Side-chain changes in a minibinder for an archaeal HxlR-type protein

The target is an archaeal protein with an HxlR-type helix-turn-helix domain. Its site is mostly helical, a spread of aliphatic and aromatic side chains with some polar ones, together with the N-terminus and a short loop.

Target sequence: MRCPLCEIMNVISKKWALLIINAIGNTNSIRFGELKRVLIGINSKVLSDRLKDIEAVGIIRRKSFDEIPPHVEYSLTGNGKSFRKAMIPLMDWFYSHHKQNSKTPCDTAYQIEKWD

The starting design, a 93-residue minibinder: SNPDELPPLYIAMFFAAFLRGLARGMRKLAEAGQSIKYLEEQAKMFLRYMKEKVKHMGDDPEVKRILREGMEEVLKQSDDPEIARLVEEVLAQ

Structure prediction before any mutation:
């Protein structure tokens, strides 16, 4: 028996997953290299693994381009845009909680800017 | 602790948010005179999943409170005895 909420929960409970979704959502589409650059401290294997998991649950889409050199871009699906919007109040809570209890750079990685 | 996962407090907030979404869906179906059986089945699957995850989330009272509040929202919308039993099992972890 399938549990869609369980599948999504498995993905978003991993470090970086929500930050990746947010970073993709800040653009119309984004390349792997630029994602890695804006997600300071992530390594390529973790980014690749998270992108596969996030794609598998239907939040992002991956598009390959036949050019020289070839490249891939990521964007939010319609469901991904709705999911990102639904996460804002939770991430606001995370920011408020961490402001009171911690001042580490890792704590600021979960801040969410206003998303349109 | 699992270094690849978010802290337990974050995970508890996600659990509670998902439970509130299920409860809201149940309420809307009930208000429309529709069966809530499908959402009750989804809630049972999600509670079983939560039971396993909570075993590894420690015993922070704030985590327990957040989980309890989320599960109470589902209990407001359903009198399914299996849901009530699963809620007790999650809290007993």
């Amino acid at each position: 028996m399938r549990c869609p909420l369980c599948e999504i929960m498995n993905v978003i409970s991993k470090k970086w997953a929500l930050l990746i979704i947010n970073a993709i959502g800040n653009t119309n589409s984004i390349r792997f290299g630029e994602l890695k650059r804006v997600l300071i401290g992530i390594n390529s294997k973790v980014l690749s693994d998270r992108l596969k998991d996030i794609e598998a649950v239907g939040i992002i889409r991956r598009k390959s381009f036949d050019e020289i050199p070839p490249h891939v871009e990521y964007s939010l699906t319609g469901n991904g845009k709705s999911f990102r919007k639904a996460m804002i109040p939770l991430m606001d809570w995370f920011y408020s909680h961490h402001k009171q209890n911690s001042k580490t750079p890792c704590d600021t990685a979960y801040q969410i800017e206003k998303w349109d | 602790s699992n270094p690849d996962e978010l802290p337990p407090l974050y995970i508890a907030m996600f659990f509670a948010a998902f439970l509130r979404g299920l409860a809201r869906g149940m309420r809307k179906l009930a208000e429309a005179g529709q069966s809530i059986k499908y959402l009750e089945e989804q809630a049972k699957m999600f509670l079983r999943y939560m039971k396993e995850k909570v075993k590894h989330m420690g015993d922070d009272p704030e985590v327990k409170r957040i989980l309890r509040e989320g599960m109470e929202e589902v209990l407001k919308q359903s009198d399914d005895p299996e849901i009530a039993r699963l809620v007790e099992e999650v809290l007993a972890q």

The binder meets the site with its N-terminal loop and first two helices. Each step makes several changes to the running best and is compared with it. All structures and outcomes here come from computation, not from experiment.

Step 1 tries Y10E/F15M/A32K on the target: a predicted improvement. Binder Tyr10 lies against target Phe94 and hydrogen-bonds to His98, whereas Glu10 keeps only the Phe94 contact. Binder Met15 touches target Met9 as the phenylalanine did, and binder position 32 stays off the interface. Binder Phe14 also gains target Met91, so better packing along the first helix may offset the lost bond. All three changes carry forward.

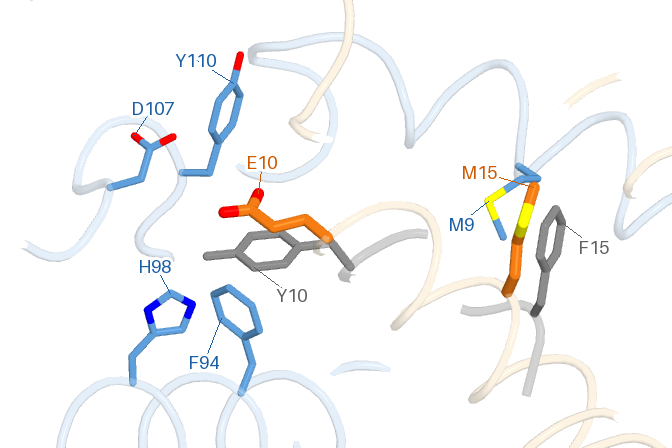
Y10E and F15M near target Met9, Phe94 and His98, with old side chains in gray, new ones in orange and target residues in blue. Only one of the repeated predictions is pictured each time, with dashes for its possible hydrogen bonds; only those that persist from model to model count as bonds in the text.

Here's the takeaway for P7Y/M13D in step 2: predicted binding deteriorates sharply. In the running best, binder Pro7 only grazes target Asp107, while binder Met13 rests on target Trp93 and Phe94. The variant cannot be placed reliably. Burying a charged aspartate against two aromatic rings is a plausible cause, though losing proline may also loosen the binder's loop.

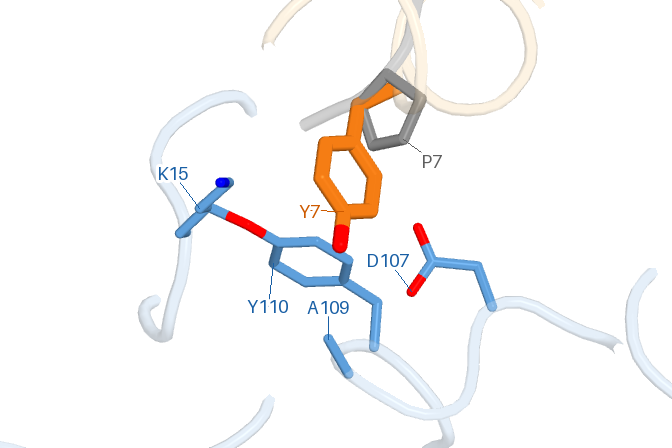
P7Y overlaid on the earlier pose, near target Lys15, Asp107 and Tyr110.

According to the structural model, F14V/M45L/F46L in step 3 decreases binding. Binder Val14 keeps target Met9, Ile12 and Leu90 but lacks the phenylalanine's reach to Leu18, Met87 and Met91. On the binder's second helix, Leu45 loses target Arg2, and Leu46 merely brushes the target where Phe46 covered its Leu5, Cys6 and Met9. Binder Ile11 also leaves target Ser13. Thinner packing on both helices seems to outweigh a new contact between binder Leu9 and target Trp93.

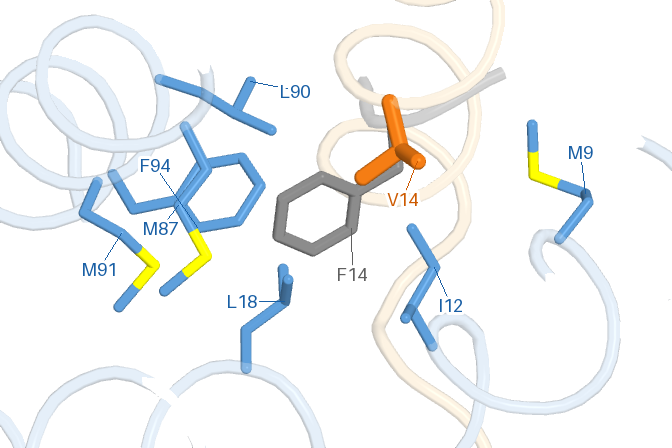
F14V among target Met9, Ile12, Leu18, Met87, Leu90 and Met91.

The Y38T/E41M/Q42V variant of step 4 is expected to bind far more weakly than the running best. Binder Tyr38 and Glu41 lie against target Met1, and binder Gln42 hydrogen-bonds to the backbone of target Arg2. Valine's side chain cannot make that bond, and threonine offers less surface than tyrosine. The hold on the target's N-terminus may suffer, but there is no dependable model of the variant to confirm it.

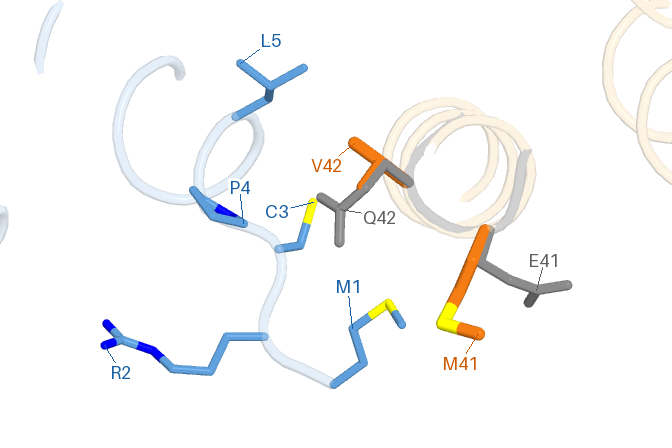
Q42V and E41M overlaid on the earlier pose, beside target Met1 through Leu5.

Step 5 puts E10K/M13L/A17Y on the target: a severe predicted impairment. Beforehand, binder Glu10 touches target Phe94, binder Met13 touches target Trp93 and Phe94, and binder Ala17 sits against target Leu90. Afterward, the binder's placement is uncertain. Tyrosine may be too large for a space that alanine fills, although the charge reversal and the branched leucine could also contribute.

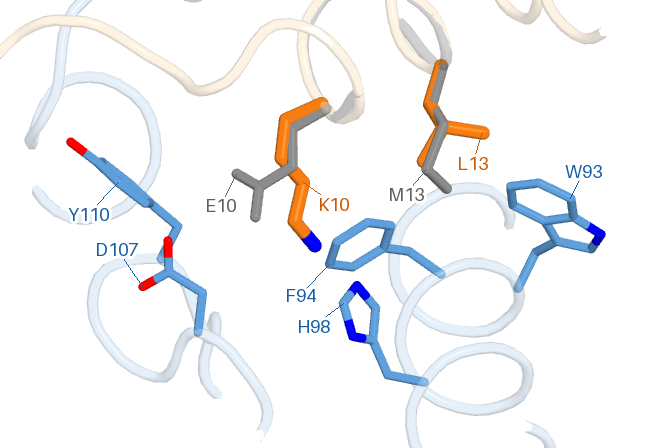
E10K and M13L overlaid on the earlier pose, near target Trp93, Phe94 and His98.

The takeaway for F18A/Y49G in step 6 is that computed binding falls steeply. Binder Phe18 spans target Leu5, Ile8, Met9 and Ile12, while binder Tyr49 covers target Cys6, Met9 and Asn10 and hydrogen-bonds to the last. No convincing complex emerges for the variant, probably because removing both rings leaves much of this target helix uncovered.

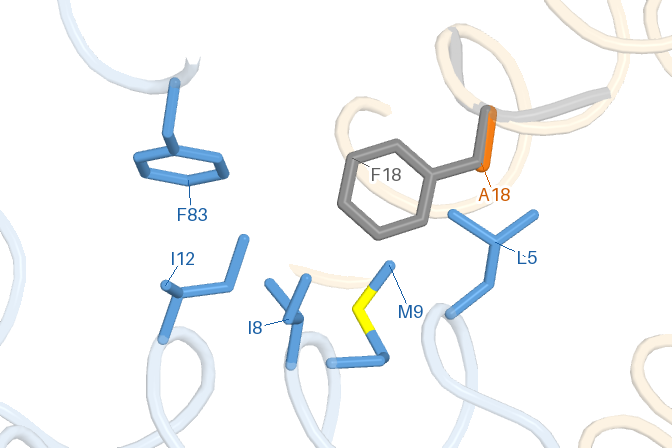
F18A overlaid on the earlier pose, facing target Leu5, Ile8, Met9 and Ile12.

In the model, I11L/F18D in step 7 greatly decreases binding. Binder Ile11 touches target Ser13 in the running best, and the variant's contacts cannot be assigned. Leucine is a chemically mild replacement, so the likelier cause is binder Asp18, which puts a charge where phenylalanine met four nonpolar target side chains.

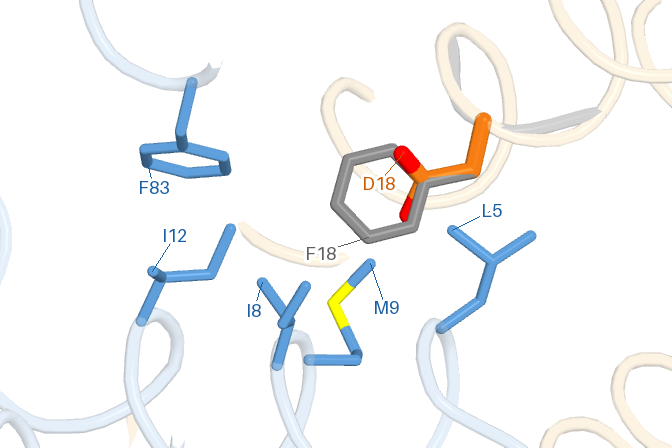
F18D overlaid on the earlier pose, among target Leu5, Ile8, Met9, Ile12 and Phe83.

Step 8's I11F/F46Y variant is predicted to bind much more weakly than the running best. Both changes add bulk: a ring where binder Ile11 meets target Ser13, and a hydroxyl where binder Phe46 meets target Leu5, Cys6 and Met9. Crowding or an unpaired buried hydroxyl could be responsible, but the model settles on no clear arrangement.

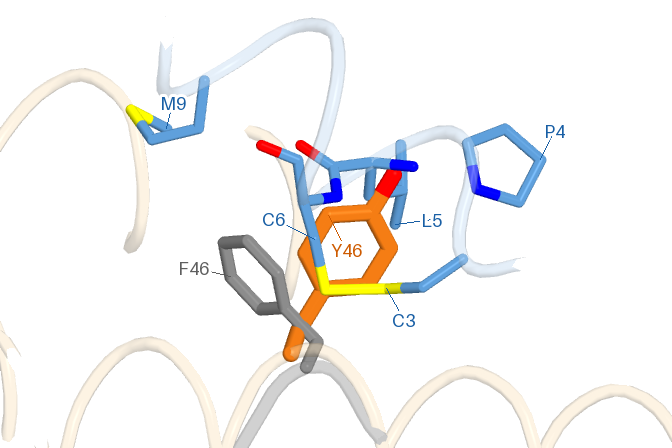
F46Y overlaid on the earlier pose, beside target Leu5, Cys6 and Met9.

Step 9 tests L6M/F18Y on the target: a large predicted impairment. Binder Leu6 nestles against target Ser13 and Tyr110 and shares a backbone hydrogen bond with Ser13. The variant's position is unresolved. Methionine could in principle keep that bond but is more flexible, and binder Tyr18 would bring a hydroxyl to the nonpolar patch around target Ile8 and Ile12. Either might be costly.

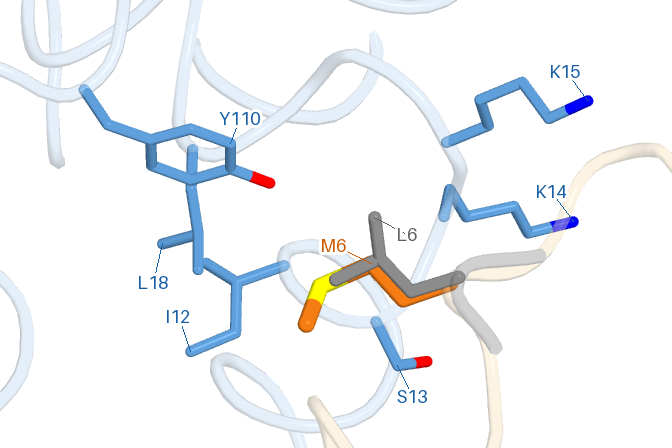
L6M near target Ser13, Lys15 and Tyr110.

Here's the takeaway for M13P/F14L in step 10: predicted binding improves. Binder Pro13 retains methionine's contacts with target Trp93 and Phe94, and proline may be tolerated because it sits early in the helix. Binder Leu14 gives up target Met87 and Met91 but holds Met9, Ile12, Leu90 and, unlike valine, Leu18. The contacts alone do not explain the gain. Both changes join the running best.

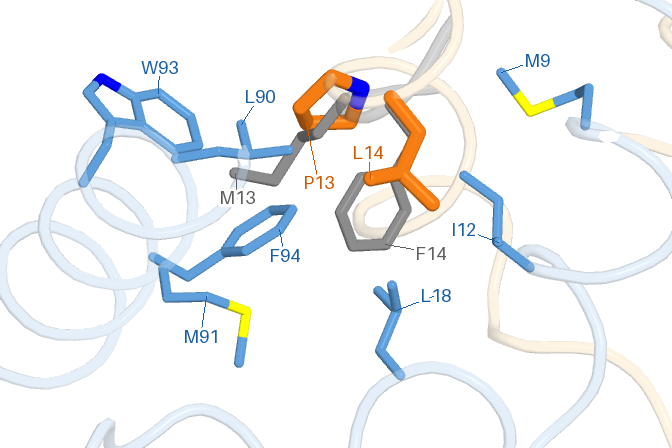
F14L and M13P against target Met9, Ile12, Leu18, Leu90, Trp93 and Phe94.

According to the structural model, E10V/L14W in step 11 strongly decreases binding. Binder Glu10, which by now hydrogen-bonds to target Tyr110, becomes a valine touching target Phe94. Binder Trp14 keeps leucine's partners and adds target Met91, and binder Glu41 picks up target Met1, but binder Phe18 loses target Ile12. The bulky indole may displace that neighboring ring, and the lost hydrogen bond may add to the cost.

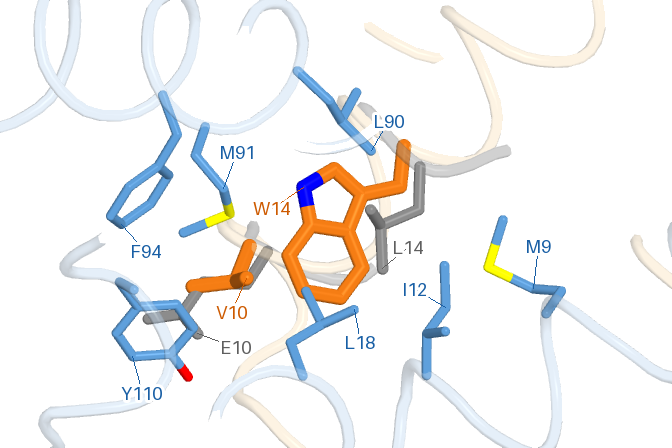
L14W and E10V near target Ile12, Met91, Phe94 and Tyr110.

The E10Y/P13A variant of step 12 is expected to bind more strongly than the running best. Binder Tyr10 trades glutamate's bond to target Tyr110 for contact with Trp93, Phe94 and His97 and a hydrogen bond to the His98 backbone. Binder Ala13 still touches target Trp93 and Phe94. Binder Leu9 gains target Trp93, while binder Leu6 loses target Lys15. Broader aromatic packing and alanine's preference for helices may both help, and both changes carry forward.

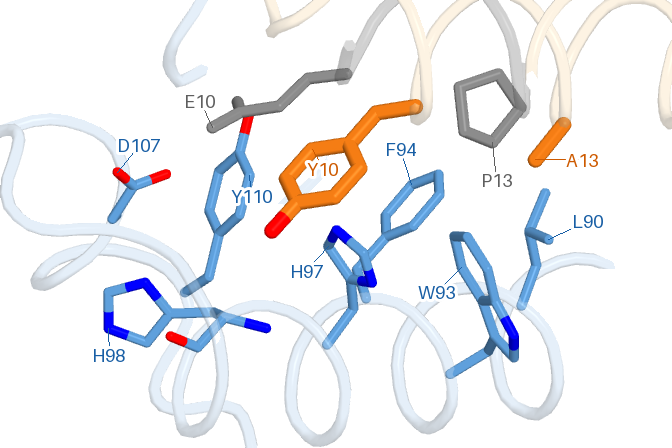
E10Y and P13A beside target Trp93, Phe94, His97 and His98.

Step 13 tries E5Q/L14W/Q42V on the target: a major predicted impairment. Beforehand, binder Glu5 lies against target Lys14, binder Leu14 fits among target Met9, Ile12, Leu18, Leu90 and Phe94, and binder Gln42 skims target Pro4. The variant yields no trustworthy complex. Tryptophan may again be too large, though removing the charge beside the lysine could matter, and Q42V also featured in step 4.

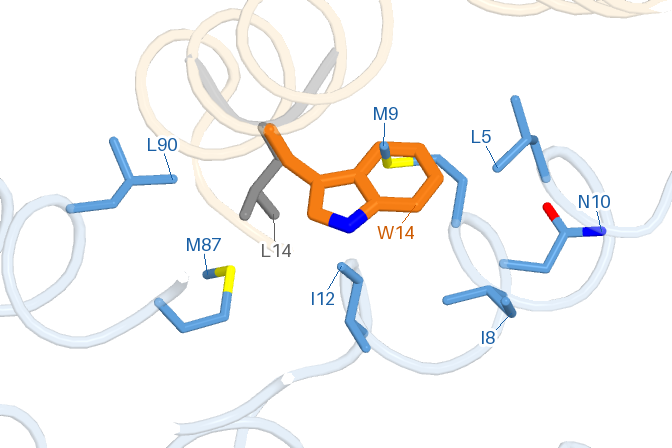
L14W overlaid on the earlier pose, among target Met9, Ile12, Met87 and Leu90.

For Y10F/L14H/Y49E in step 14, the takeaway is that modelled binding deteriorates badly. The new contacts are uncertain, but binder position 10 loses the hydroxyl that bonded to target His98, position 14 turns polar in a hydrophobic pocket, and position 49 loses its ring over target Cys6, Met9 and Asn10. The last two are the more drastic changes chemically, and so the likelier causes.

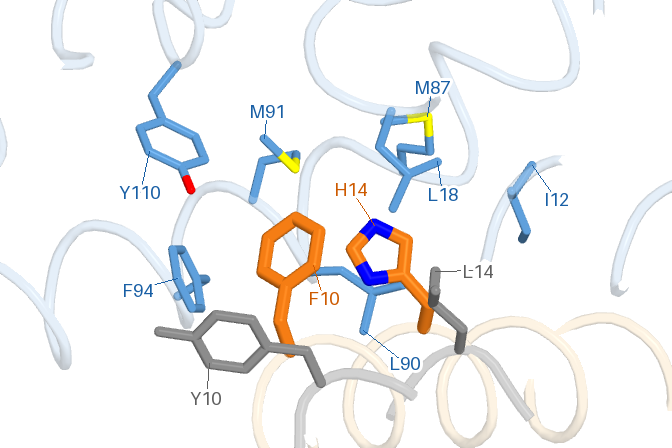
L14H and Y10F near target Ile12, Leu18, Leu90 and Phe94.

In the model, Y10E/E31K in step 15 leaves binding about the same. Binder Glu10 gives up target Trp93 and His97 but keeps Phe94 and hydrogen-bonds to His98 and Tyr110. Binder position 31 makes no lasting contact in either form. Polar bonds seem able to stand in for ring packing here, which cautions against crediting step 12 to tyrosine alone. Neither change is kept.

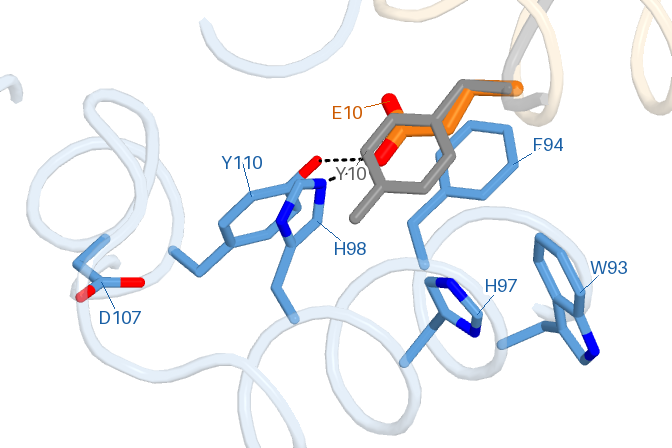
Y10E beside target Trp93, Phe94, His97, His98 and Tyr110.

Step 16's M15L/Y49E variant is predicted to bind far more weakly than the running best. Binder Leu15 still touches target Met9, but binder Glu49 keeps only target Cys6, losing Met9 and the hydrogen bond to Asn10. Elsewhere, binder Tyr10 slips off target Trp93 and His97, and binder Ile11 off target Ser13. A salt bridge from binder Glu5 to target Lys14 and a hydrogen bond from binder Tyr10 to target His98 evidently do not compensate. The contacts point toward Y49E, although it is not tested alone.

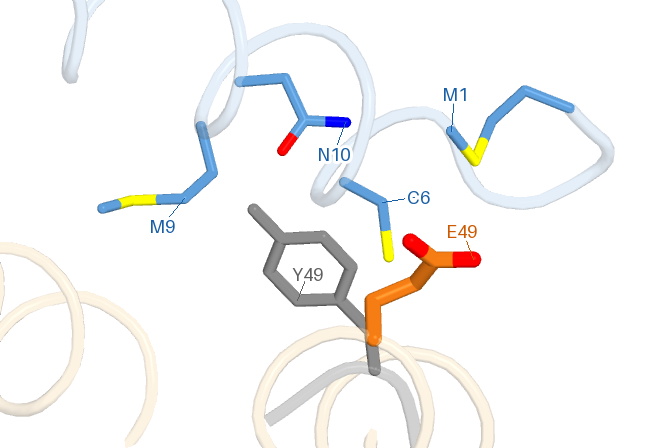
Y49E facing target Cys6, Met9 and Asn10.

Step 17 puts L9S/Y10F on the target: a predicted wash. Binder Ser9 loses leucine's contacts with target Trp93 and His97 and scarcely reaches Phe94 and His98. Binder Phe10 keeps target Phe94 but trades Trp93, His97 and the His98 bond for Leu18, Leu90 and Met91. Target Phe94 also gains binder Pro7 and loses binder Leu14. The new hydrophobic packing may balance the losses, and the running best stands.

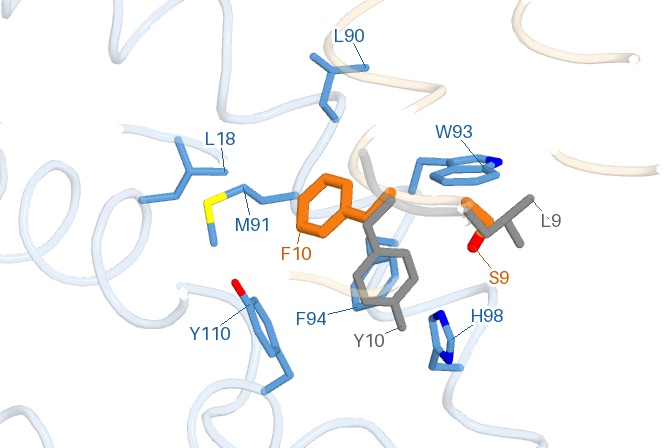
Y10F and L9S among target Leu18, Leu90, Met91, Trp93 and Phe94.

The best design overall comes from step 12 and differs from the start by M13A/F14L/F15M/A32K, with position 10 back at tyrosine. It is predicted to bind far better than the start, and its interface is modelled with confidence.

Final sequence: SNPDELPPLYIAALMAAFLRGLARGMRKLAEKGQSIKYLEEQAKMFLRYMKEKVKHMGDDPEVKRILREGMEEVLKQSDDPEIARLVEEVLAQ

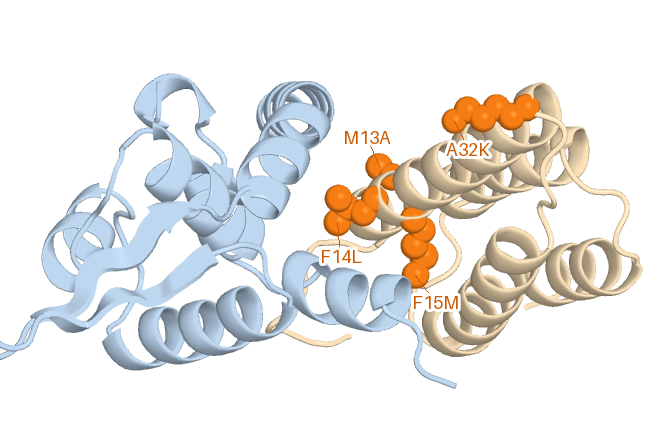
The final complex, with the target in pale blue, the binder in pale orange and side chains that differ from the start as orange spheres.

The predictions favor a closely fitted hydrophobic center, though every preference is inferred from changes made in groups. Binder Leu14 bridges target Met9, Ile12 and Leu18 to Leu90 and Phe94, and binder Phe18 covers target Leu5, Ile8, Met9, Ile12 and Phe83. The binder's Met45, Phe46 and Tyr49 follow the target's N-terminal stretch, with the tyrosine bonding to target Asn10. In the binder's loop, Pro3, Asp4 and Leu6 supply backbone hydrogen bonds to target Lys15 and Ser13.

A compact nonpolar residue appears to suit binder position 13, against target Trp93 and Phe94, and methionine serves at 15. Position 10 is more permissive, with tyrosine, glutamate and phenylalanine all appearing in comparable designs. The predictions argue against tryptophan, histidine or valine at binder position 14, aspartate at 13, a large ring at 17 and valine at 42, and against replacing Phe18, Phe46 or Tyr49.